Engineer: A loop tyrosine, flanked by lysines and arginines, stands out at this site on a plasmid stabilization protein from the Microgenomates group. The binder is an antibody Fv, numbered sequentially along each chain.

The target is: MTYQIFYVESVLEDIQRLDNVTKKRLKKKIEIYIKNPLRYASKLISPSLGTYRWRIGNYRVVFDLKDKQVIILKIKHRREIYR

The starting design is: VH: EVKLHQSGAELVNPGASVKISCKAPGYTFTDYETEWVKQRPGHGLEWIGEIDPEDGETNYNEKFKDKATFTADTSSNTAYMQLSSLTSDDSAVYYCAKKLFEYWGQGTTVTVSS VL: DIELTQSPSSMYASLGERVTITCKASQDVEGELNWFQQKPGKSPKTLIYHTENLEDGVPSRFSGSGSGQDYSLIISSLEFEDMGIYYCLQYFDNPWTFGGGTKLELK

This is the structural model for those sequences.
């Protein structure tokens, strides 16, 4: 089964600011993880921030999963303050 | 089906080095980090660290950064851990595992003679 | 380092009994906790990943729950094959750490 991936606009903008090595690693890991999104995901306690989180190196990827869609809501370094 | 196969038991002298191999024939090796774990009787399990075979990036438990060195050979789908300057405290069973321990190797016993 | 304290350290239980093993973390690990079973002379086997998700091929009598600092592994009805040592692991922060184990023996 194949999941479709969607990025909210703010995430696409944040990705463009990352260095090329980080972007490449994130892209590769996300493409692997969407084949089985829950296998590497933690479930978040506060669903207003998103339902699930992947850990990719020092980055956290927050997403919702609905039907066959993975919706990337945030990509942040683990030390950043979320609003 | 065998997902991870480790090299055989090692009997080594104090001060020597040993290199343990972990072959991943049952999955796409370059897609997933390889985890390394130490188990001594009475001391439980200790995470040593991990390597990403795609780019060679490593992440070590600080306790082991001067003891263990990870490498990976993508042409043979094999991860390696080298343990240096062996002492009796290094006598243990060492495991490799696929990212977040989805599959475990069978273990490699290292015995450091006195 | 995040310390994981498992309780009990060992126990005896009868076939068909409900067994609960707990794992308390020294800080919030945000559900990034796995459970393993190890039988004598064997490598560990993953039972539960990410607090509550059953690994493929693990019997449905196993379940996991918890949040924050407090996590549990439950065996709803003990089988003979369930004897062994059970470990929790947090992967929330480096270094990743294991609990001290819970030895489960048949009464």
């Amino acid at each position: 089964m194949t999941y479709q991936i969607f990025y909210v606009e703010s995430v696409l903008e944040d990705i463009q600011r990352l260095d090329n090595v980080t972007k490449k690693r994130l892209k590769k890991k996300i493409e692997i993880y969407i084949k089985n999104p829950l296998r590497y995901a933690s479930k978040l306690i506060s669903p207003s921030l998103g339902t699930y989180r992947w850990r990719i190196g020092n980055y956290r990827v927050v997403f919702d999963l609905k039907d066959k869609q993975v919706i990337i809501l945030k990509i942040k370094h683990r030390r950043e303050i979320y609003r | 089906e065998v997902k991870l196969h480790q090299s055989g038991a090692e009997l080594v002298n104090p001060g020597a080095s040993v290199k343990i191999s972990c072959k991943a024939p049952g999955y796409t090796f370059t897609d997933y980090e390889t985890e390394w774990v130490k188990q001594r009787p009475g001391h439980g399990l200790e995470w040593i660290g991990e390597i990403d075979p795609e780019d060679g990036e490593t992440n070590y438990n600080e306790k082991f950064k001067d003891k263990a060195t990870f490498t990976a050979d993508t042409s043979s789908n094999t991860a390696y851990m080298q343990l240096s300057s062996l002492t009796s405290d290094d006598s243990a069973v060492y495991y490799c595992a696929k990212k977040l321990f989805e599959y475990w190797g069978q273990g490699t016993t290292v015995t450091v003679s006195s | 380092d995040i310390e994981l304290t498992q309780s009990p350290s060992s126990m005896y239980a009868s076939l068909g009994e409900r067994v609960t093993i707990t794992c308390k973390a020294s800080q919030d690990v945000e559900g990034e906790l796995n459970w393993f079973q190890q039988k004598p002379g064997k490598s560990p086997k993953t039972l539960i990943y990410h607090t509550e998700n059953l690994e493929d091929g693990v019997p449905s009598r196993f379940s996991g729950s918890g949040s924050g600092q407090d996590y549990s592994l439950i065996i709803s009805s003990l089988e003979f094959e369930d004897m062994g040592i059970y470990y929790c692991l947090q992967y929330f922060d480096n270094p990743w750490t294991f609990g001290g184990g819970t030895k489960l023996e048949l009464k």

Analyst: That is the target's Tyr40. Nearby, a helix presents Arg25, Lys28, Lys29 and Ile32, mainly to the heavy chain, while strand residues Arg53 and Arg55 face the light chain. All structures and binding effects here come from computer modelling, not measurement.

Engineer: Is the effect of heavy Y32L on affinity positive, negative or null?

Analyst: Strongly negative, by prediction. Heavy Tyr32, in CDR-H1, rests against the target's Ile32 and Tyr40, and with leucine no reliable complex emerges. A branched side chain probably fits here less well than a flat ring.

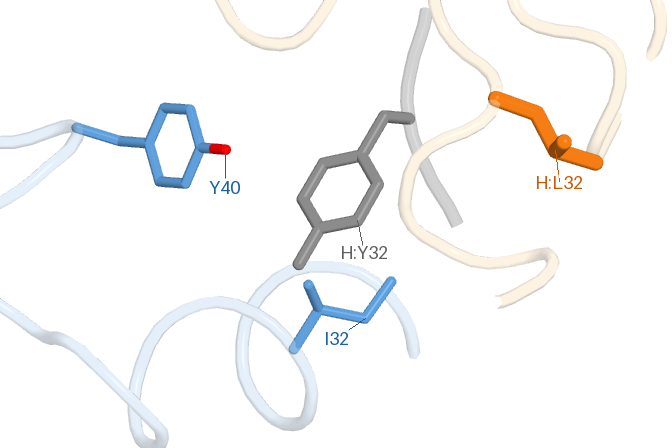
Heavy Y32L overlaid on the earlier pose near target Ile32 and Tyr40, with the old side chain gray, the new orange and target residues blue. In every panel, a dashed line is a polar contact in that particular model; only those that persist from model to model count as bonds in the text.

Engineer: Evaluate heavy E57K and K99P with light E30R: better binder, worse or equivalent?

Analyst: A far worse predicted binder, with no dependable pose. Originally, heavy Glu57 pairs with target Arg25, light Glu30 pairs with Arg53, and heavy Lys99 lies against Tyr40. Charge reversal and a stiffened CDR-H3 are both plausible causes, but this mutant cannot separate them.

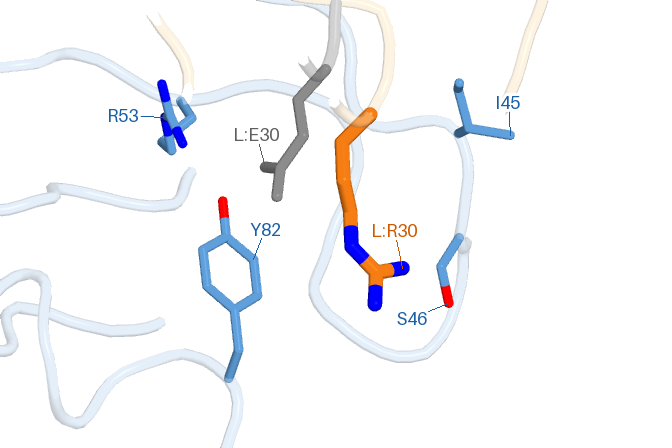
Light E30R with target Ile45, Ser46, Arg53 and Tyr82.

Engineer: Is light F92Y a gain or a loss for binding?

Analyst: Seemingly a wash, as modelled. This CDR-L3 residue hydrogen-bonds to target Arg55 through its backbone, which tyrosine does just as phenylalanine does. Phenylalanine stays.

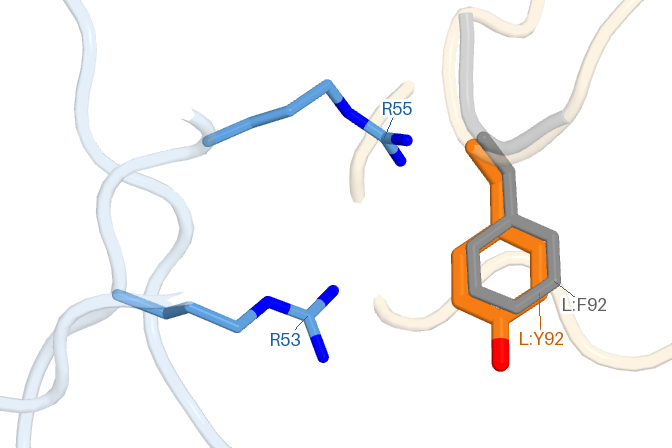
Light F92Y beside target Arg53 and Arg55.

Engineer: Do heavy E57R and L100W with light E32D improve affinity?

Analyst: No, predicted affinity is steady. Heavy Arg57 replaces a salt bridge to target Arg25 with packing between like charges. Heavy Trp100 lies against Tyr40 and Arg55 and makes a backbone hydrogen bond to Arg39, where leucine hardly reaches the target. Light Asp32 keeps the glutamate's bonds to Ser42, Arg53 and Arg55. Gains and losses may cancel, and none is carried forward.

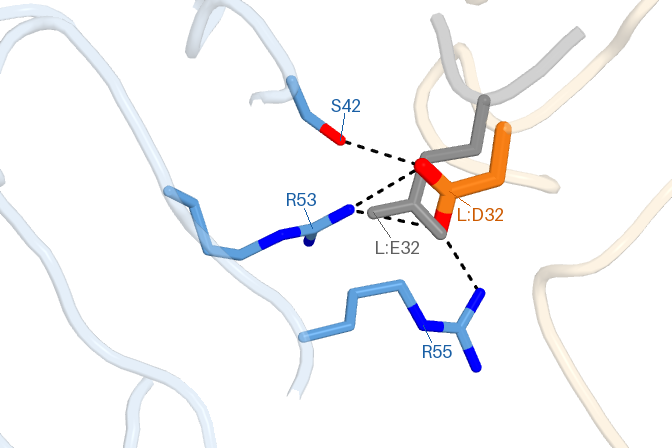
Light E32D among target Ser42, Arg53 and Arg55.

Engineer: Is binding lower or higher after heavy L100W with light G31R and Y91F?

Analyst: Higher, by prediction, so this becomes the working design. Heavy Trp100 again meets target Tyr40 and Arg55. In CDR-L1, where glycine has no lasting contact, light Arg31 hydrogen-bonds to the Lys43 backbone and lies along Ile45. Light Phe91 retains the backbone bond to Arg55, and heavy Tyr32 gains a hydrogen bond to Tyr40. The new reach may help, though no substitution earns the credit alone.

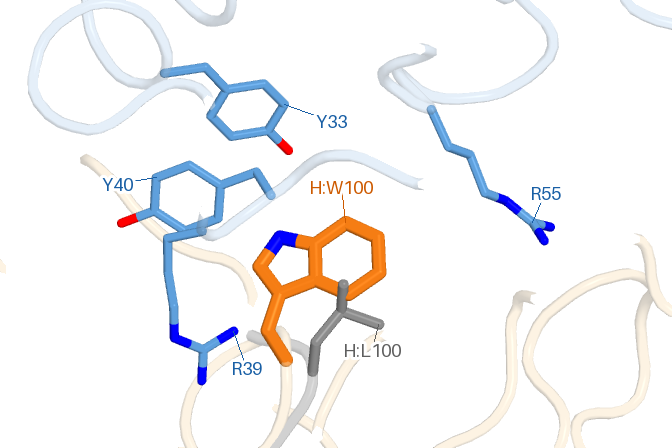
Heavy L100W with target Tyr33, Arg39, Tyr40 and Arg55.

Engineer: In this new background, is heavy Y32L positive, negative or null?

Analyst: Sharply negative in the prediction, again without a credible pose. Leucine can offer neither the tyrosine's ring to target Ile32 and Tyr40 nor its hydrogen bond to Tyr40. The added contacts elsewhere evidently do not compensate.

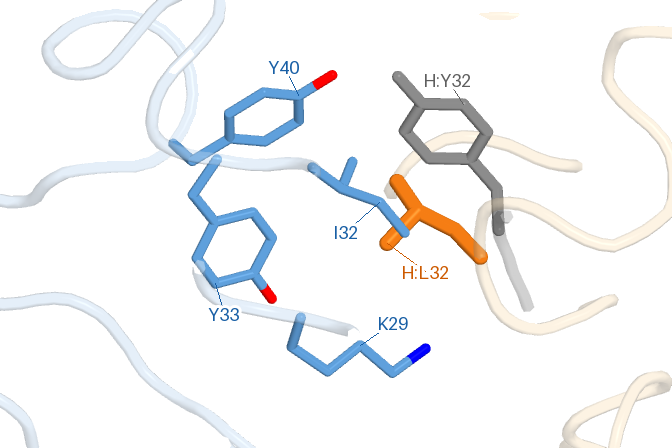
Heavy Y32L near target Lys29, Ile32, Tyr33 and Tyr40.

Engineer: Evaluate light E32R: better, worse or equivalent?

Analyst: A much worse binder, as computed, and its placement becomes uncertain. Light Glu32, in CDR-L1, hydrogen-bonds to target Ser42 and forms a salt bridge with Arg53. Arginine would bring positive charge toward Arg53 and Arg55, which likely repel it.

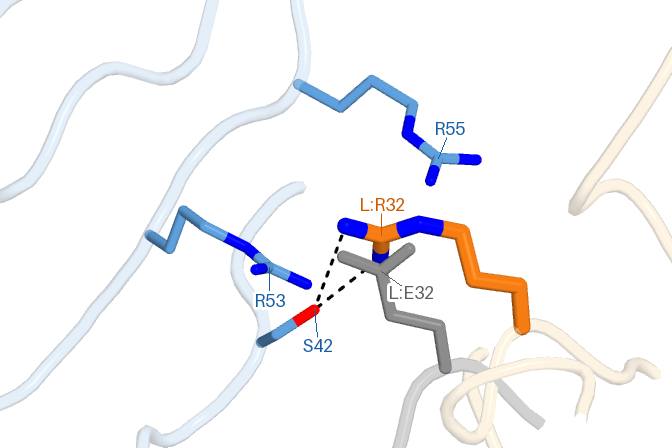
Light E32R with target Ser42, Arg53 and Arg55.

Engineer: Are heavy D31Q and E54S with light N94V a gain or a loss?

Analyst: A predicted loss. Heavy Gln31 still touches target Ile32 but lacks the aspartate's backbone bond to Lys29. Heavy Ser54, in CDR-H2, reduces a salt bridge with Lys28 to a hydrogen bond. Light Val94 drops the asparagine's bond to Arg55. Each thins the polar contacts with basic residues, and their shares are unknown.

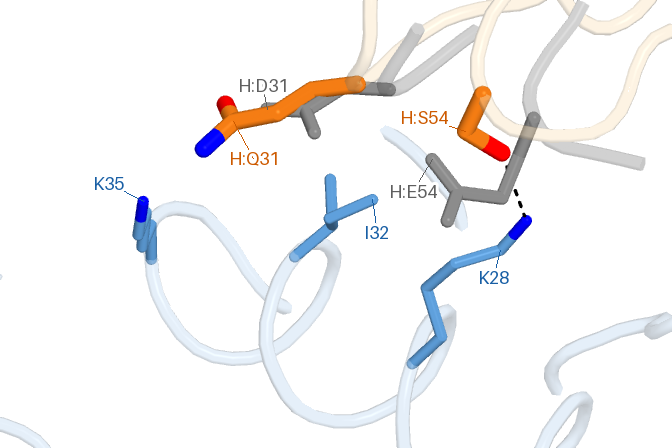
Heavy D31Q and E54S near target Lys28, Ile32 and Lys35.

Engineer: Does heavy K99P improve affinity?

Analyst: No, predicted affinity drops. In this background neither lysine nor proline keeps contact with the target, and light Trp96 even gains packing on Arg55, so the contacts do not explain it. Proline may constrain CDR-H3 unfavorably.

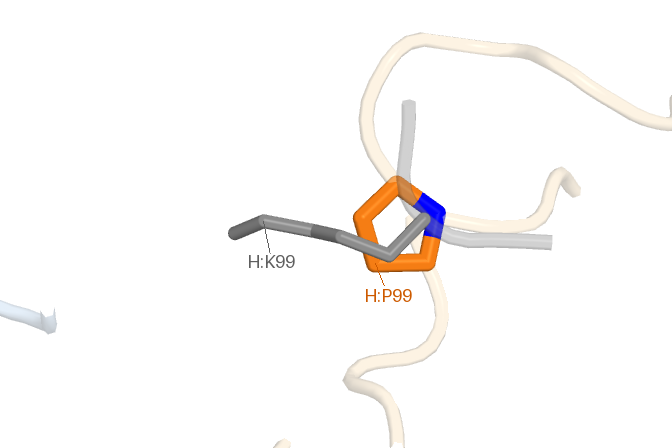
Heavy K99P, with no target residue near enough to draw.

Engineer: Is binding lower or higher after heavy Y32R?

Analyst: Far lower in the model, which finds no trustworthy arrangement. The tyrosine's fit against target Ile32 and Tyr40 gives way to a flexible cation near Lys29. Shape and charge could both count against it.

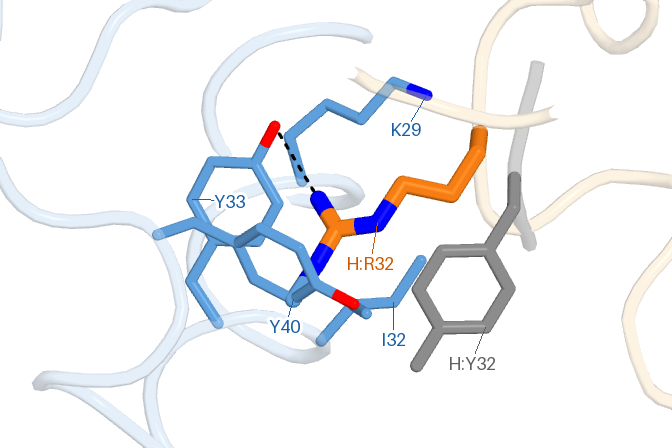
Heavy Y32R among target Lys29, Ile32, Tyr33 and Tyr40.

Engineer: Is light E30R alone positive, negative or null?

Analyst: Negative, by prediction. Light Glu30 pairs with target Arg53 and hydrogen-bonds to Tyr82. Arginine holds neither, and the binder settles into a different pose. The acid probably helps position CDR-L1 against the strand.

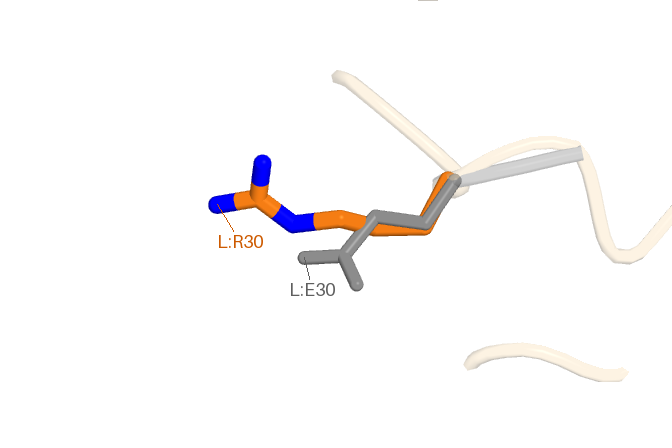
Light E30R, with the old binder overlaid on the new pose and no target residue within drawing range.

Engineer: Evaluate light E32Q: better, worse or equivalent?

Analyst: A far worse predicted binder, with no convincing pose. Glutamine has nearly the shape of glutamate and could still hydrogen-bond to target Ser42, but it cannot form the salt bridge to Arg53. That points to negative charge as the requirement. The working design stays unchanged.

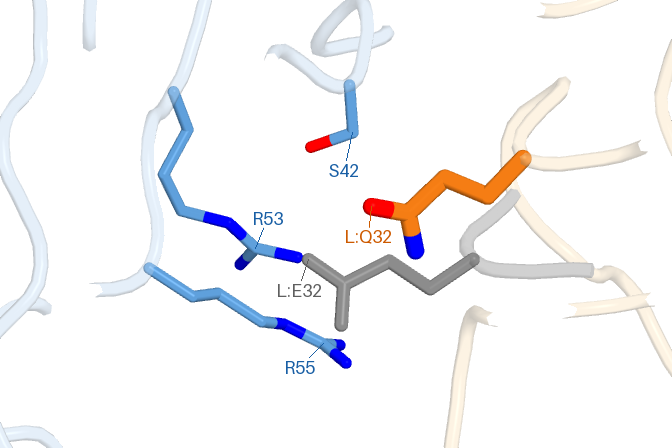
Light E32Q beside target Ser42, Arg53 and Arg55.

Engineer: Is heavy E57W with light E32D a gain or a loss?

Analyst: A predicted gain, and both enter the working design. Heavy Trp57, in CDR-H2, trades the salt bridge with target Arg25 for packing, plausibly because an aromatic face suits an arginine. Light Asp32 preserves the bonds to Ser42 and Arg53. Its neighbors, light Glu30 and Arg31, add backbone bonds to Arg53 and Ser42 respectively, perhaps because the shorter acid draws the loop closer. Heavy Asp31 also gains a salt bridge to Lys28. Neither substitution is isolated.

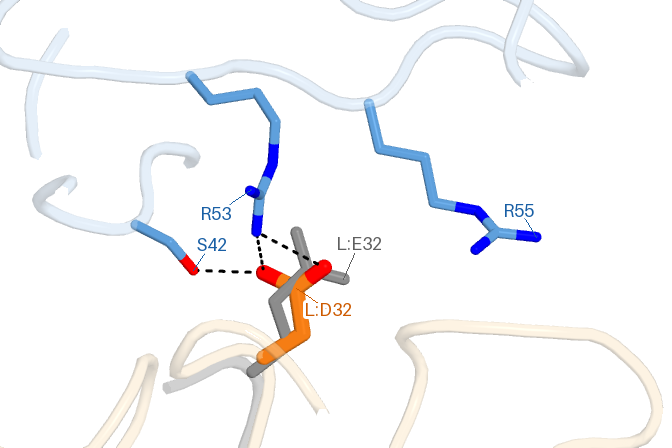
Light E32D with target Ser42, Arg53 and Arg55.

Engineer: Does heavy D31N improve affinity?

Analyst: No, computed affinity is steady, and aspartate stays. Asparagine gives up the salt bridge to target Lys28 but keeps the backbone bond to Lys29 and the contact with Ile32. This charge seems dispensable, perhaps because heavy Glu54 also serves Lys28.

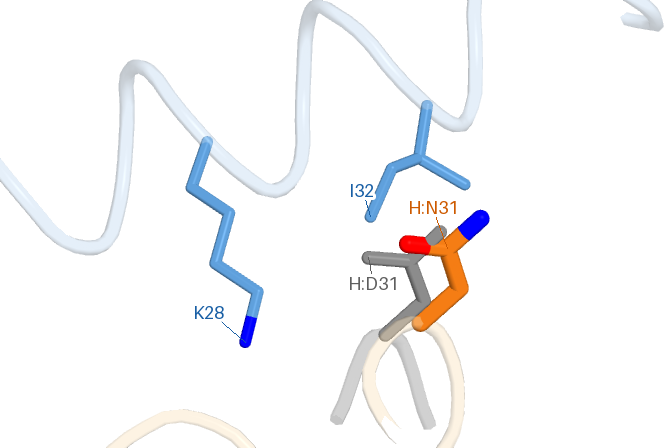
Heavy D31N near target Lys28 and Ile32.

Engineer: Is binding lower or higher after heavy Y32H?

Analyst: Essentially the same, by prediction. Histidine only grazes target Ile32 and Tyr40, the hydrogen bond to Tyr40 goes, and heavy Asp31 loses its bridge to Lys28. The contacts do not explain this tolerance, but set against leucine and arginine, it suggests that an aromatic ring matters more than the hydroxyl. Tyrosine stays.

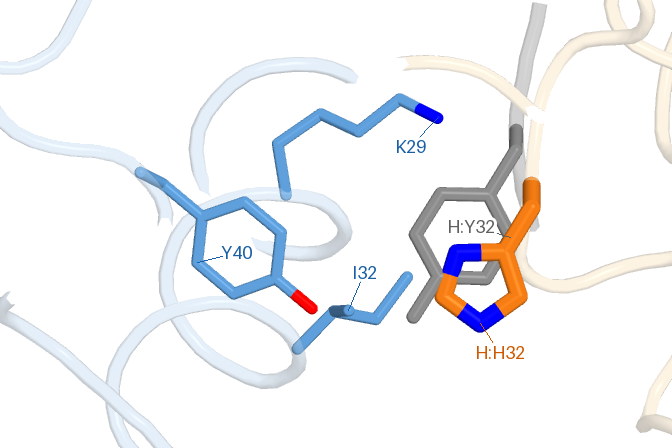
Heavy Y32H with target Lys29, Ile32 and Tyr40.

Engineer: Is light Y49A positive, negative or null?

Analyst: Positive in the prediction, so it joins the working design. This framework tyrosine leans on target Arg39, whereas alanine has no lasting contact. Light Asn53 gains a hydrogen bond to the Leu38 backbone, although heavy Tyr32 loses packing on Tyr40, and light Glu30 on Tyr82. Removing bulk may let CDR-L2 settle closer to the target loop.

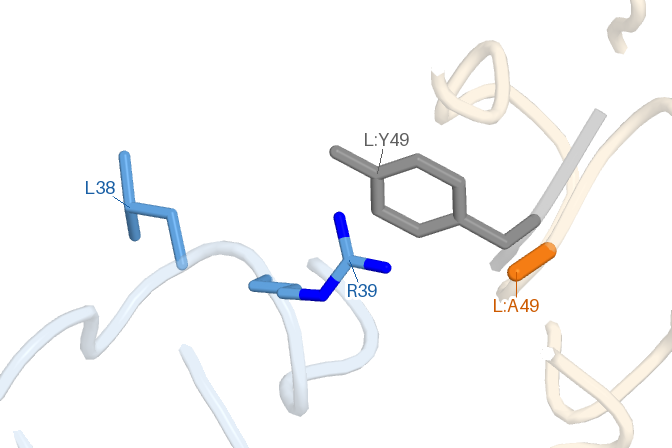
Light Y49A beside target Leu38 and Arg39.

Engineer: Evaluate heavy W100N: better, worse or equivalent?

Analyst: A better predicted binder, and it becomes the working design. Asparagine still rests on target Tyr40, and heavy Tyr32 regains its packing there. Heavy Glu50 now pairs with Arg55 and heavy Lys99 hydrogen-bonds to Tyr33, while light Phe91 and Phe92 lose their backbone bonds to Arg55. A compact polar residue may give its neighbors room to find better partners.

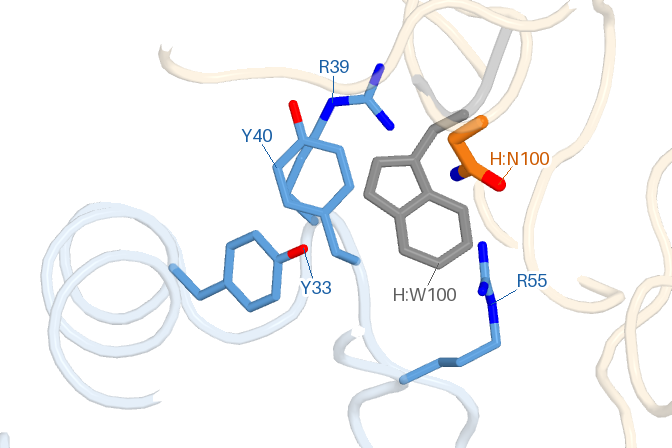
Heavy W100N among target Tyr33, Arg39, Tyr40 and Arg55.

Engineer: Is heavy K98T with light E52Q and D93P a gain or a loss?

Analyst: A loss, as modelled. Heavy Lys98 only brushes target Tyr40, and threonine loses that touch. Light residue 52 stays marginal to Lys43 either way. Light Pro93 removes the aspartate's salt bridge to Arg78, the clearest direct cost. However, heavy Lys99 also loses its bond to Tyr33 and nears the like-charged Arg39, so the cause remains unassigned.

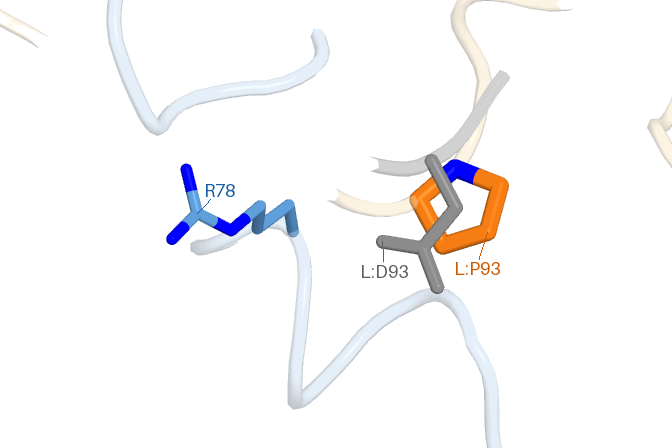
Light D93P near target Arg78.

Engineer: Which design is best overall?

Analyst: The one carrying heavy E57W and L100N with light G31R, E32D, Y49A and Y91F. It is predicted to bind far better than the start, with a confidently modelled interface.

Its sequence is: VH: EVKLHQSGAELVNPGASVKISCKAPGYTFTDYETEWVKQRPGHGLEWIGEIDPEDGWTNYNEKFKDKATFTADTSSNTAYMQLSSLTSDDSAVYYCAKKNFEYWGQGTTVTVSS VL: DIELTQSPSSMYASLGERVTITCKASQDVERDLNWFQQKPGKSPKTLIAHTENLEDGVPSRFSGSGSGQDYSLIISSLEFEDMGIYYCLQFFDNPWTFGGGTKLELK

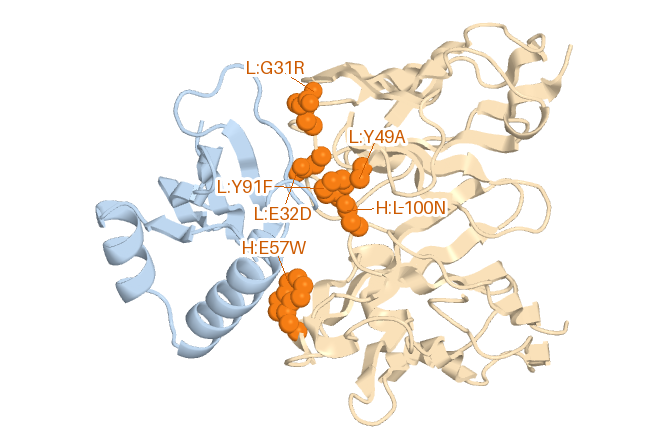
The final complex, target pale blue and binder pale orange, with side chains that differ from the start as orange spheres.

Engineer: What does this target want from a binder?

Analyst: The predictions favor well-placed acids around an aromatic contact. The clearest needs are an acid at light 32, facing target Ser42 and Arg53, and a ring at heavy 32, tyrosine or histidine, beside Ile32 and Tyr40. Light Glu30 supports the hold on Arg53.

Other acids match the basic surface, though none is tested alone. Heavy Glu33, Asp52, Glu54 and Asp55 cover the helix's Arg25, Lys28 and Lys29. Heavy Glu102 and light Glu55 meet Arg39, heavy Glu50 meets Arg55, and light Asp93 meets Arg78.

The predictions also favor alanine over tyrosine at light 49 and asparagine over tryptophan at heavy 100. Heavy Trp57 on Arg25 and light Arg31 along Lys43 and Ile45 have support only in combinations. They disfavor leucine or arginine at heavy 32, proline at heavy 99, arginine at light 30, and above all loss of the negative charge at light 32.